Interviewer: An arginine on the target meets both the binder's backbone and one of its aromatic rings. What protein does it belong to?

Designer: An Fe-S metabolism associated domain protein from Micavibrio aeruginosavorus. The structures and outcomes here are all model predictions, and none has been checked by experiment.

Interviewer: The target sequence is: MSETTLDDLIGSFSLFDDWEDKYRYIIDLGRRVPVMDPALKVDEHFVKGCTSKVWMIAGWRDGRFHFEADSDAQIIRGLIYILMLAYEGKDRAGVESVDIQQIFSDLELDQHLSPNRRNGFFAMVEKIMALARLGDA

The starting minibinder is: EPVMTPEEIEKEFPNVFYILRNGIITFVVVHEPKDSGELIIYFIKIPANDEDGRRQFVQWLRRLFQ

Folding the sequences together gives this model.
Amino acid sequence: MSETTLDDLIGSFSLFDDWEDKYRYIIDLGRRVPVMDPALKVDEHFVKGCTSKVWMIAGWRDGRFHFEADSDAQIIRGLIYILMLAYEGKDRAGVESVDIQQIFSDLELDQHLSPNRRNGFFAMVEKIMALARLGDA
Amino acid sequence: EPVMTPEEIEKEFPNVFYILRNGIITFVVVHEPKDSGELIIYFIKIPANDEDGRRQFVQWLRRLFQ
């Protein structure tokens, strides 16, 4: 048995022959993202710079980074799942070492997302990094 | 009314995005029918210069998501 890892996802993604199947895969991955408690879907938690509604909260517990996010856009939920594989549960060195530009390129998302969706992805990354910097003092 | 650009369509319809390739816009539309728990994905291809087609597509989106 194996856990789903980012490398496994990149490998699986590369097996699809056309971009429509790649999108179906990403959208299906979004179904794995937990639905955020509606009480947390408040303006304070909005990710700015996204054309869709995206909420995100995060913090550190026992030296490991944890975040929750949700969106009204199913493609964005798929992107959230990718970010969960990249950042969730990492220690500070792990979070800082994520090469998100390379991950985005490995998934060919730079070729297959419109500018609005690409900008939304990186707005979420900025929010993750901002929230990670707030950690325990 | 004015023809919406693909970018404007994405802003108005969060479950729609597009790819422009070889003069054809492919709109990806993700719809969850009421209380179904299932996602239906449409791939709607419209030539980039077909403004009437895009206007009709937006009308269809408004009915789908109303």

What does the binder mutation Val16Ile do?

Designer: It ranks worse than the start. Either residue in this first strand hydrogen-bonds through its backbone to that target arginine, Arg117, so the contacts don't explain the loss.

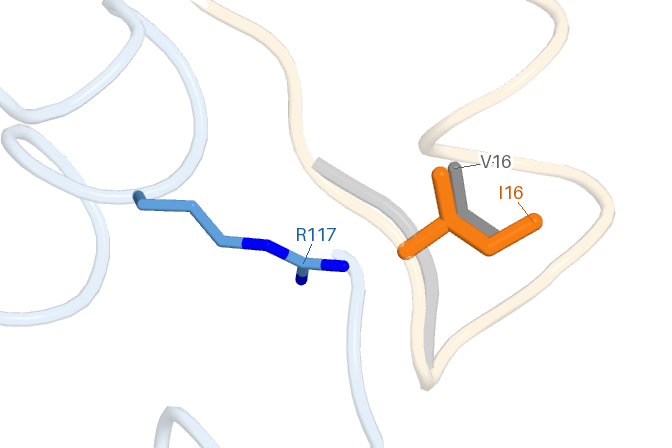
Val16Ile near Arg117, with the old side chain gray, the new one orange and target residues blue. The close-ups each come from a single predicted structure, whose polar contacts are dashed; a bond that most other predictions lack is treated as absent in the text.

Interviewer: And Lys11Asn/Gly37Trp?

Designer: A predicted loss. Helical Lys11 has no steady contact, whereas asparagine hydrogen-bonds to target Asn116. Loop position 37 keeps its backbone bond to target Arg31. Tryptophan may strain a loop suited to glycine, but neither mutation is isolated.

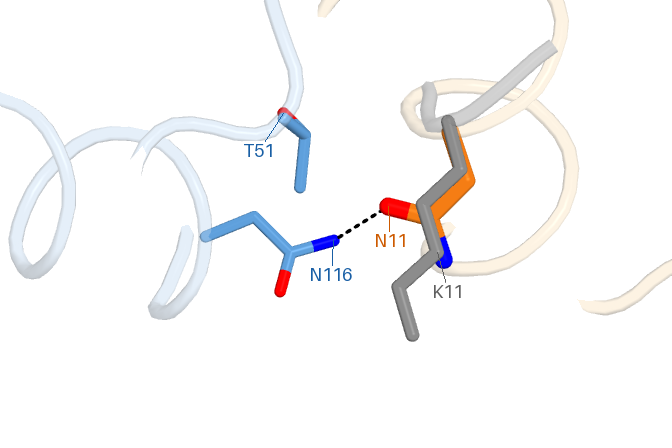
Lys11Asn with target Thr51 and Asn116.

Interviewer: What about Phe17Leu/Phe43Lys?

Designer: That variant is a far poorer predicted binder. In the first strand, leucine keeps target Tyr23 and Ile75 but loses Arg117. In the third, Phe43 lies against target Trp19, Glu20 and Arg24, while lysine retains only Glu20. Losing the rings' broad surfaces probably costs packing.

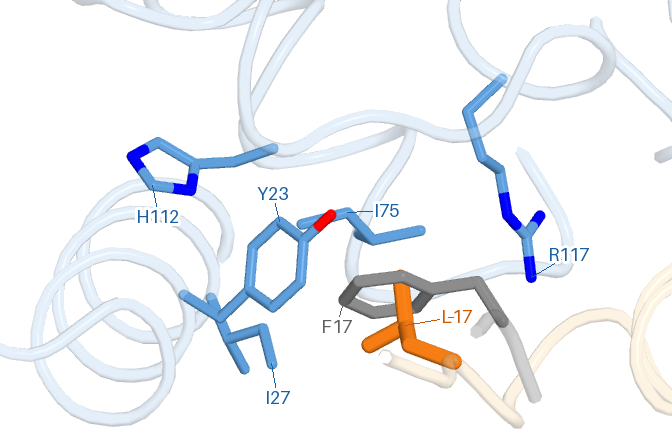
Phe17Leu with target Tyr23, Ile27, Ile75, His112 and Arg117.

Interviewer: How does Glu10Ser/Asn15Thr fare?

Designer: It is much less likely to bind, by the model, which cannot place it reliably. In the starting design, helical Glu10 hydrogen-bonds to target Ser114 and Asn116, and loop residue Asn15 to the backbone of target Asp72 and Gln74. The replacements may be too short to reach.

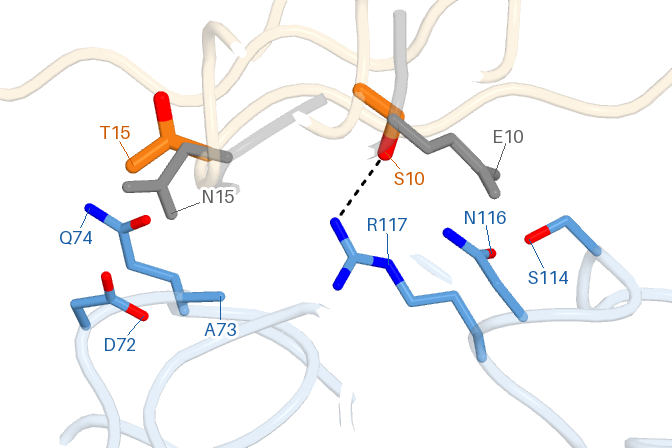
Glu10Ser/Asn15Thr with target Asp72, Ala73, Gln74, Ser114, Asn116 and Arg117.

Interviewer: And Thr26Ser/Glu38Arg?

Designer: It ranks better and becomes the running best. Serine gives up threonine's second-strand contact with target Trp19, and loop position 38 only grazes target Arg31 either way. Elsewhere, binder Ile19 leaves target Tyr23, while binder Arg21 gains a hydrogen bond to the backbone of target Gln111. That bond may help, though neither mutation can be credited alone.

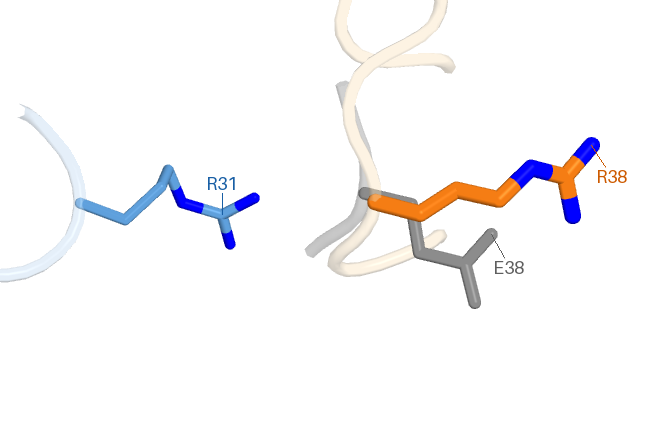
Glu38Arg beside target Arg31.

Interviewer: What happens with Phe43Trp on that background?

Designer: It is predicted to destabilize the complex. Phe43 now rests against target Glu20, Tyr23 and Arg24. Tryptophan hydrogen-bonds to Glu20 but loses the other two, and binder Arg21's bond disappears. The larger ring seems to fit this helix face less well.

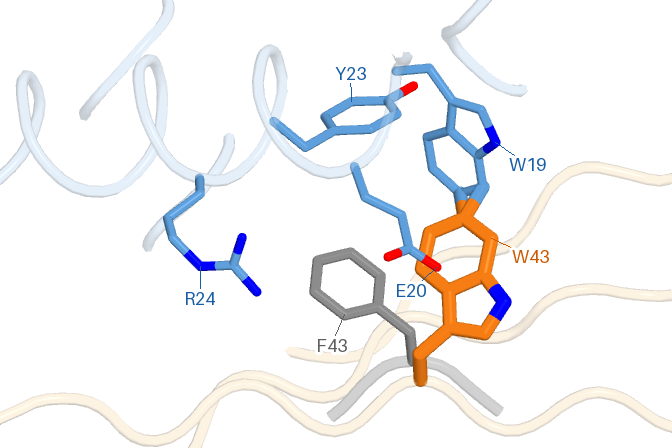
Phe43Trp with target Trp19, Glu20, Tyr23 and Arg24.

Interviewer: And Glu7Ser?

Designer: A predicted gain, carried forward with Thr26Ser/Glu38Arg as the running best. Glutamate in the binder's first helix hardly reaches target Asn116, whereas serine hydrogen-bonds to it. A short hydroxyl side chain plausibly meets that amide with less flexibility to give up.

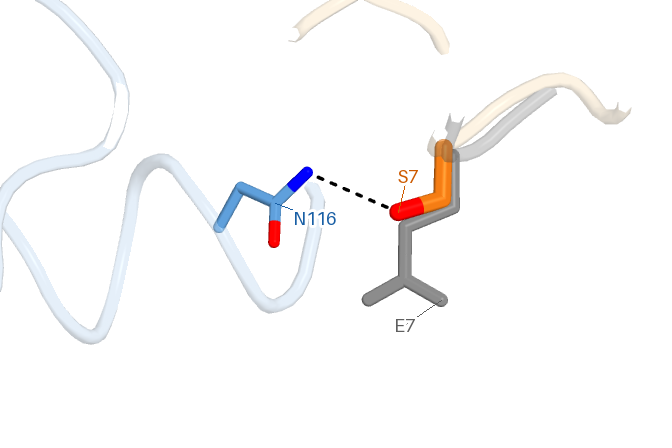
Glu7Ser beside target Asn116.

Interviewer: What does Phe43Pro do?

Designer: It ranks far worse. Proline keeps target Glu20 but loses Tyr23 and Arg24, despite a new salt bridge from binder Glu10 to target Arg117. Lacking a backbone NH, it may also disturb the strand.

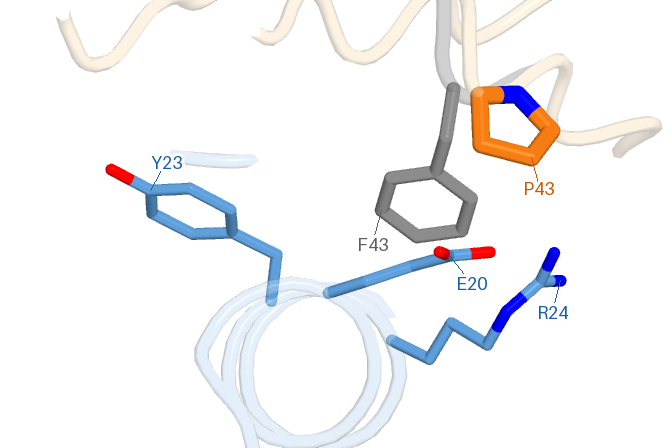
Phe43Pro with target Glu20, Tyr23 and Arg24.

Interviewer: How about Leu39Ile/Phe43Leu?

Designer: A large predicted loss. Loop residue Leu39 nestles against target Arg31 and Gln74, but isoleucine reaches only Arg31. Leucine at 43 retains just target Glu20. Both positions lose packing, so this variant cannot apportion the cost.

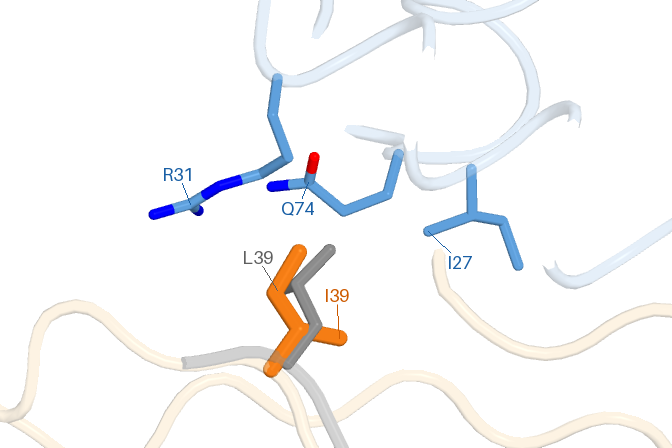
Leu39Ile with target Ile27, Arg31 and Gln74.

Interviewer: And Phe13Tyr/Asn15Gln?

Designer: It is a poorer predicted binder. Either ring at loop position 13 merely brushes target Arg117, and glutamine preserves asparagine's bonds to the backbone of target Asp72 and Gln74. The contacts offer no explanation.

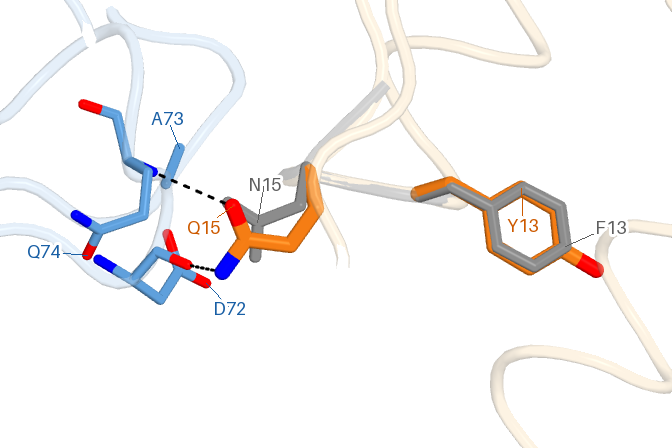
Phe13Tyr/Asn15Gln with target Asp72, Ala73 and Gln74.

Interviewer: What comes of Leu39Ser?

Designer: It ranks worse. Serine trades leucine's packing against target Arg31 and Gln74 for a hydrogen bond to Arg31. Covering the carbon stretches of those polar side chains appears to be worth more.

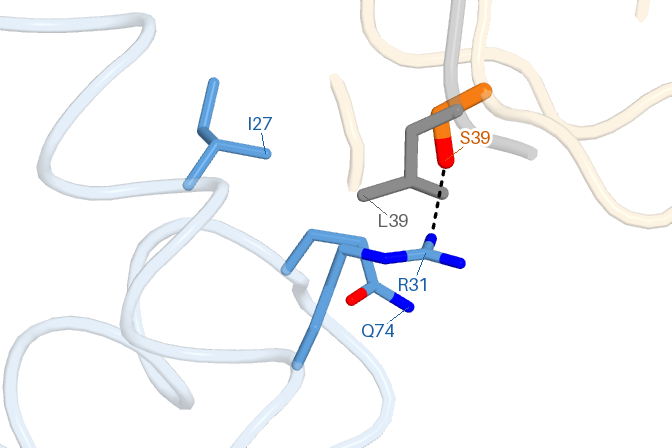
Leu39Ser with target Ile27, Arg31 and Gln74.

Interviewer: And Val28Leu/Leu39Arg?

Designer: The model makes it much less likely to bind. In the second strand, leucine extends valine's contact with target Tyr23 to Trp19 and Ile27. Arginine reaches target Ile27 and forms a salt bridge with target Asp28, but loses Gln74 and brings positive charge close to Arg31. Repulsion or crowding could be responsible.

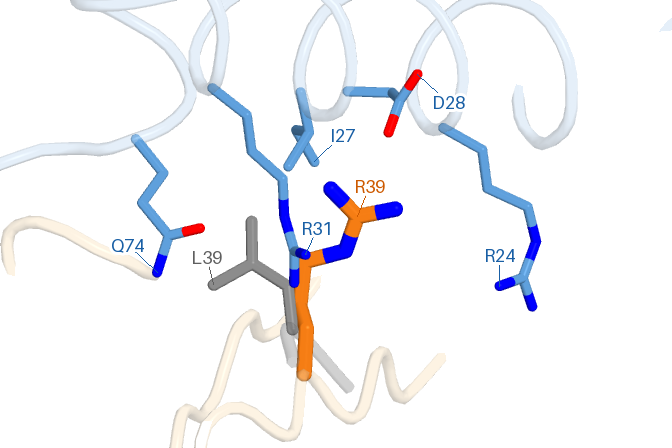
Leu39Arg with target Arg24, Ile27, Asp28, Arg31 and Gln74.

Interviewer: What about Phe27Arg/Gly37Asp?

Designer: That is a predicted loss. Second-strand position 27 makes no lasting target contact either way, and aspartate keeps glycine's backbone bond to target Arg31. Contacts shift elsewhere, with binder Ile19 losing target Leu113 and binder Arg21 losing target Gln111, so the effect may be indirect.

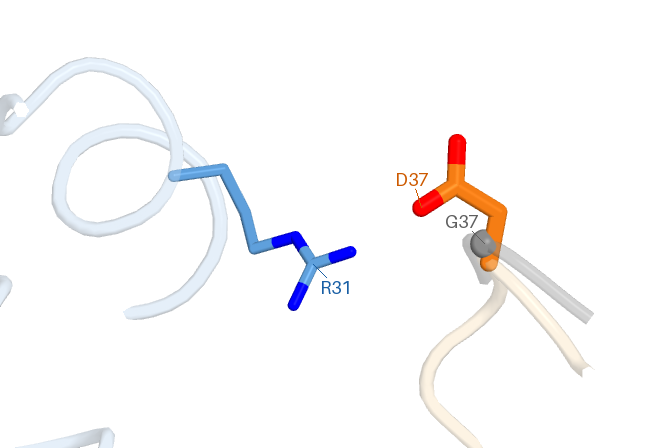
Gly37Asp beside target Arg31.

Interviewer: And Phe17Asp/Val28Ile?

Designer: It ranks about the same, and the running best stays. Aspartate loses phenylalanine's contact with target Ile27 but keeps Tyr23, Ile75 and Arg117, adding a hydrogen bond to Tyr23 and a salt bridge to Arg117. Binder Glu10 also pairs with that arginine, while isoleucine touches Tyr23 as valine does. Polar bonds may compensate for the missing ring.

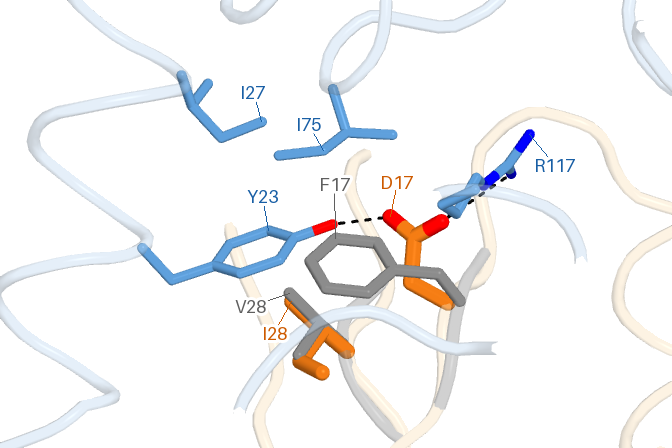
Phe17Asp/Val28Ile with target Tyr23, Ile27, Ile75 and Arg117.

Interviewer: How does Val28Lys do?

Designer: It is predicted to destabilize the complex greatly. Lysine still lies against target Tyr23, so the contacts alone don't say why. It may bury an unpaired charge, and it favors a strand less than valine does.

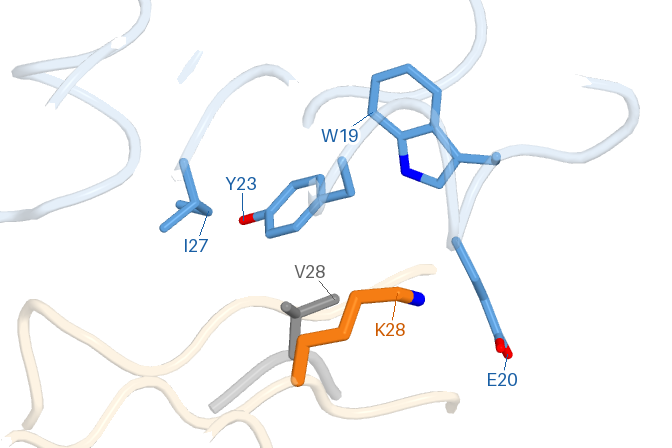
Val28Lys with target Trp19, Glu20, Tyr23 and Ile27.

Interviewer: And Arg21Pro?

Designer: A poorer predicted binder. Arginine's hydrogen bond from the first strand to the backbone of target Gln111 vanishes. Proline has no donor to replace it and no steady target contact.

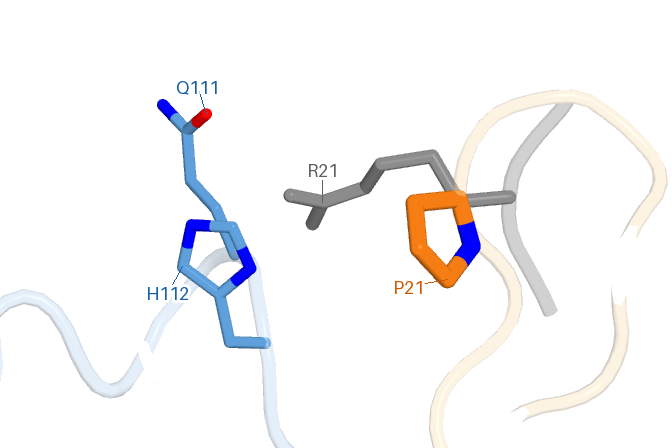
Arg21Pro with target Gln111 and His112.

Interviewer: What does Lys45His do?

Designer: It ranks worse. Third-strand Lys45 only skims target Glu20 in the running best, and histidine hydrogen-bonds to it, while binder Pro14 loses target Ala73. Giving up a positive charge near glutamate might outweigh the new bond.

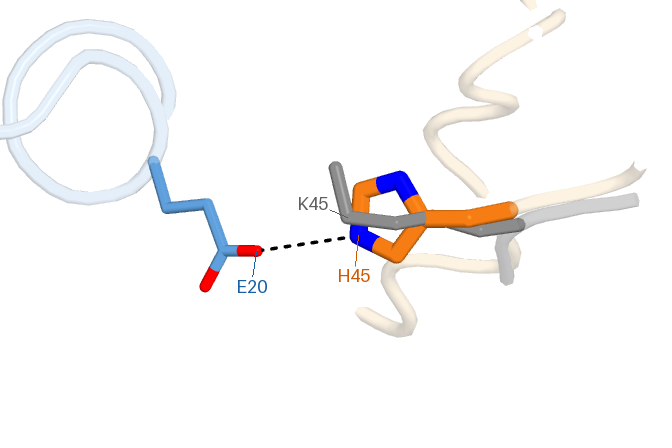
Lys45His beside target Glu20.

Interviewer: And Phe43Leu by itself?

Designer: A large predicted loss. Leucine again keeps target Glu20 and loses Tyr23 and Arg24. This mutation could therefore account for the earlier result with Leu39Ile, and it suggests that being hydrophobic is not enough here.

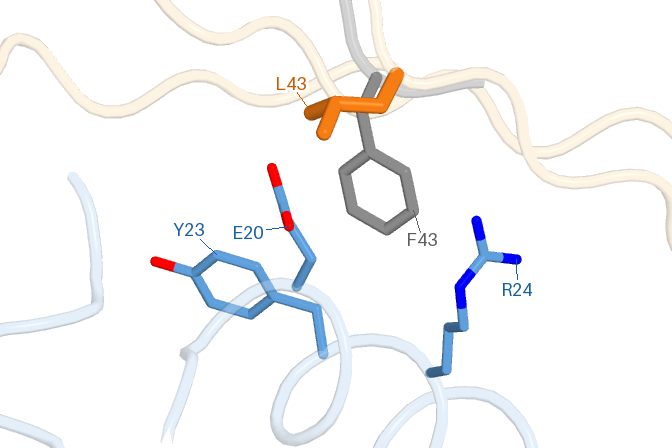
Phe43Leu with target Glu20, Tyr23 and Arg24.

Interviewer: Which design is best overall?

Designer: Glu7Ser/Thr26Ser/Glu38Arg, which ranks far better than the start and has a confidently predicted interface.

Its sequence is: EPVMTPSEIEKEFPNVFYILRNGIISFVVVHEPKDSGRLIIYFIKIPANDEDGRRQFVQWLRRLFQ

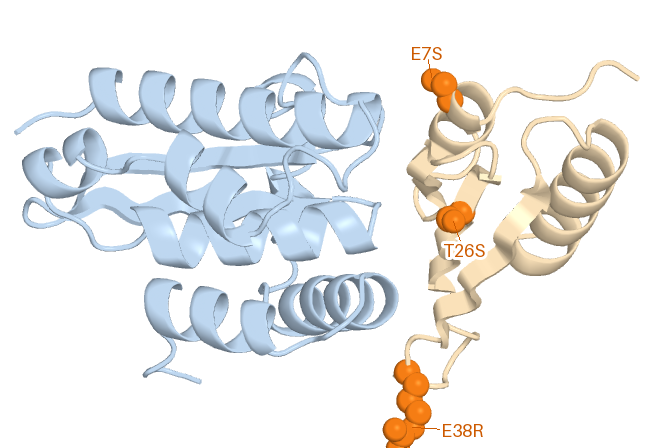
The final complex, with the target pale blue, the binder pale orange and side chains that differ from the start as orange spheres.

Interviewer: So what does this target want from a binder?

Designer: Along the target helix bearing Glu20, Tyr23, Arg24, Ile27 and Arg31, the predictions favor closely fitted nonpolar side chains: phenylalanine at binder position 43, leucine at 39 and a compact branched residue at 28, with Val30 and Ile41 alongside. Position 17 takes phenylalanine, though aspartate pairing with target Arg117 is tolerated in the company of Val28Ile.

Around that patch, they favor well-placed hydrogen bonds from the binder: Ser7 and Glu10 to target Asn116, Asn15 to the backbone of target Asp72 and Gln74, and Arg21 to that of target Gln111. Val16, Gly37 and Lys45 are also worth keeping, though the reasons are less certain.

They disfavor proline in the strands, lysine at 28, replacing Phe43, and probably arginine at 39 beside target Arg31. Trading packing for a lone hydrogen bond, as at 39 and 43, also gives a predicted loss.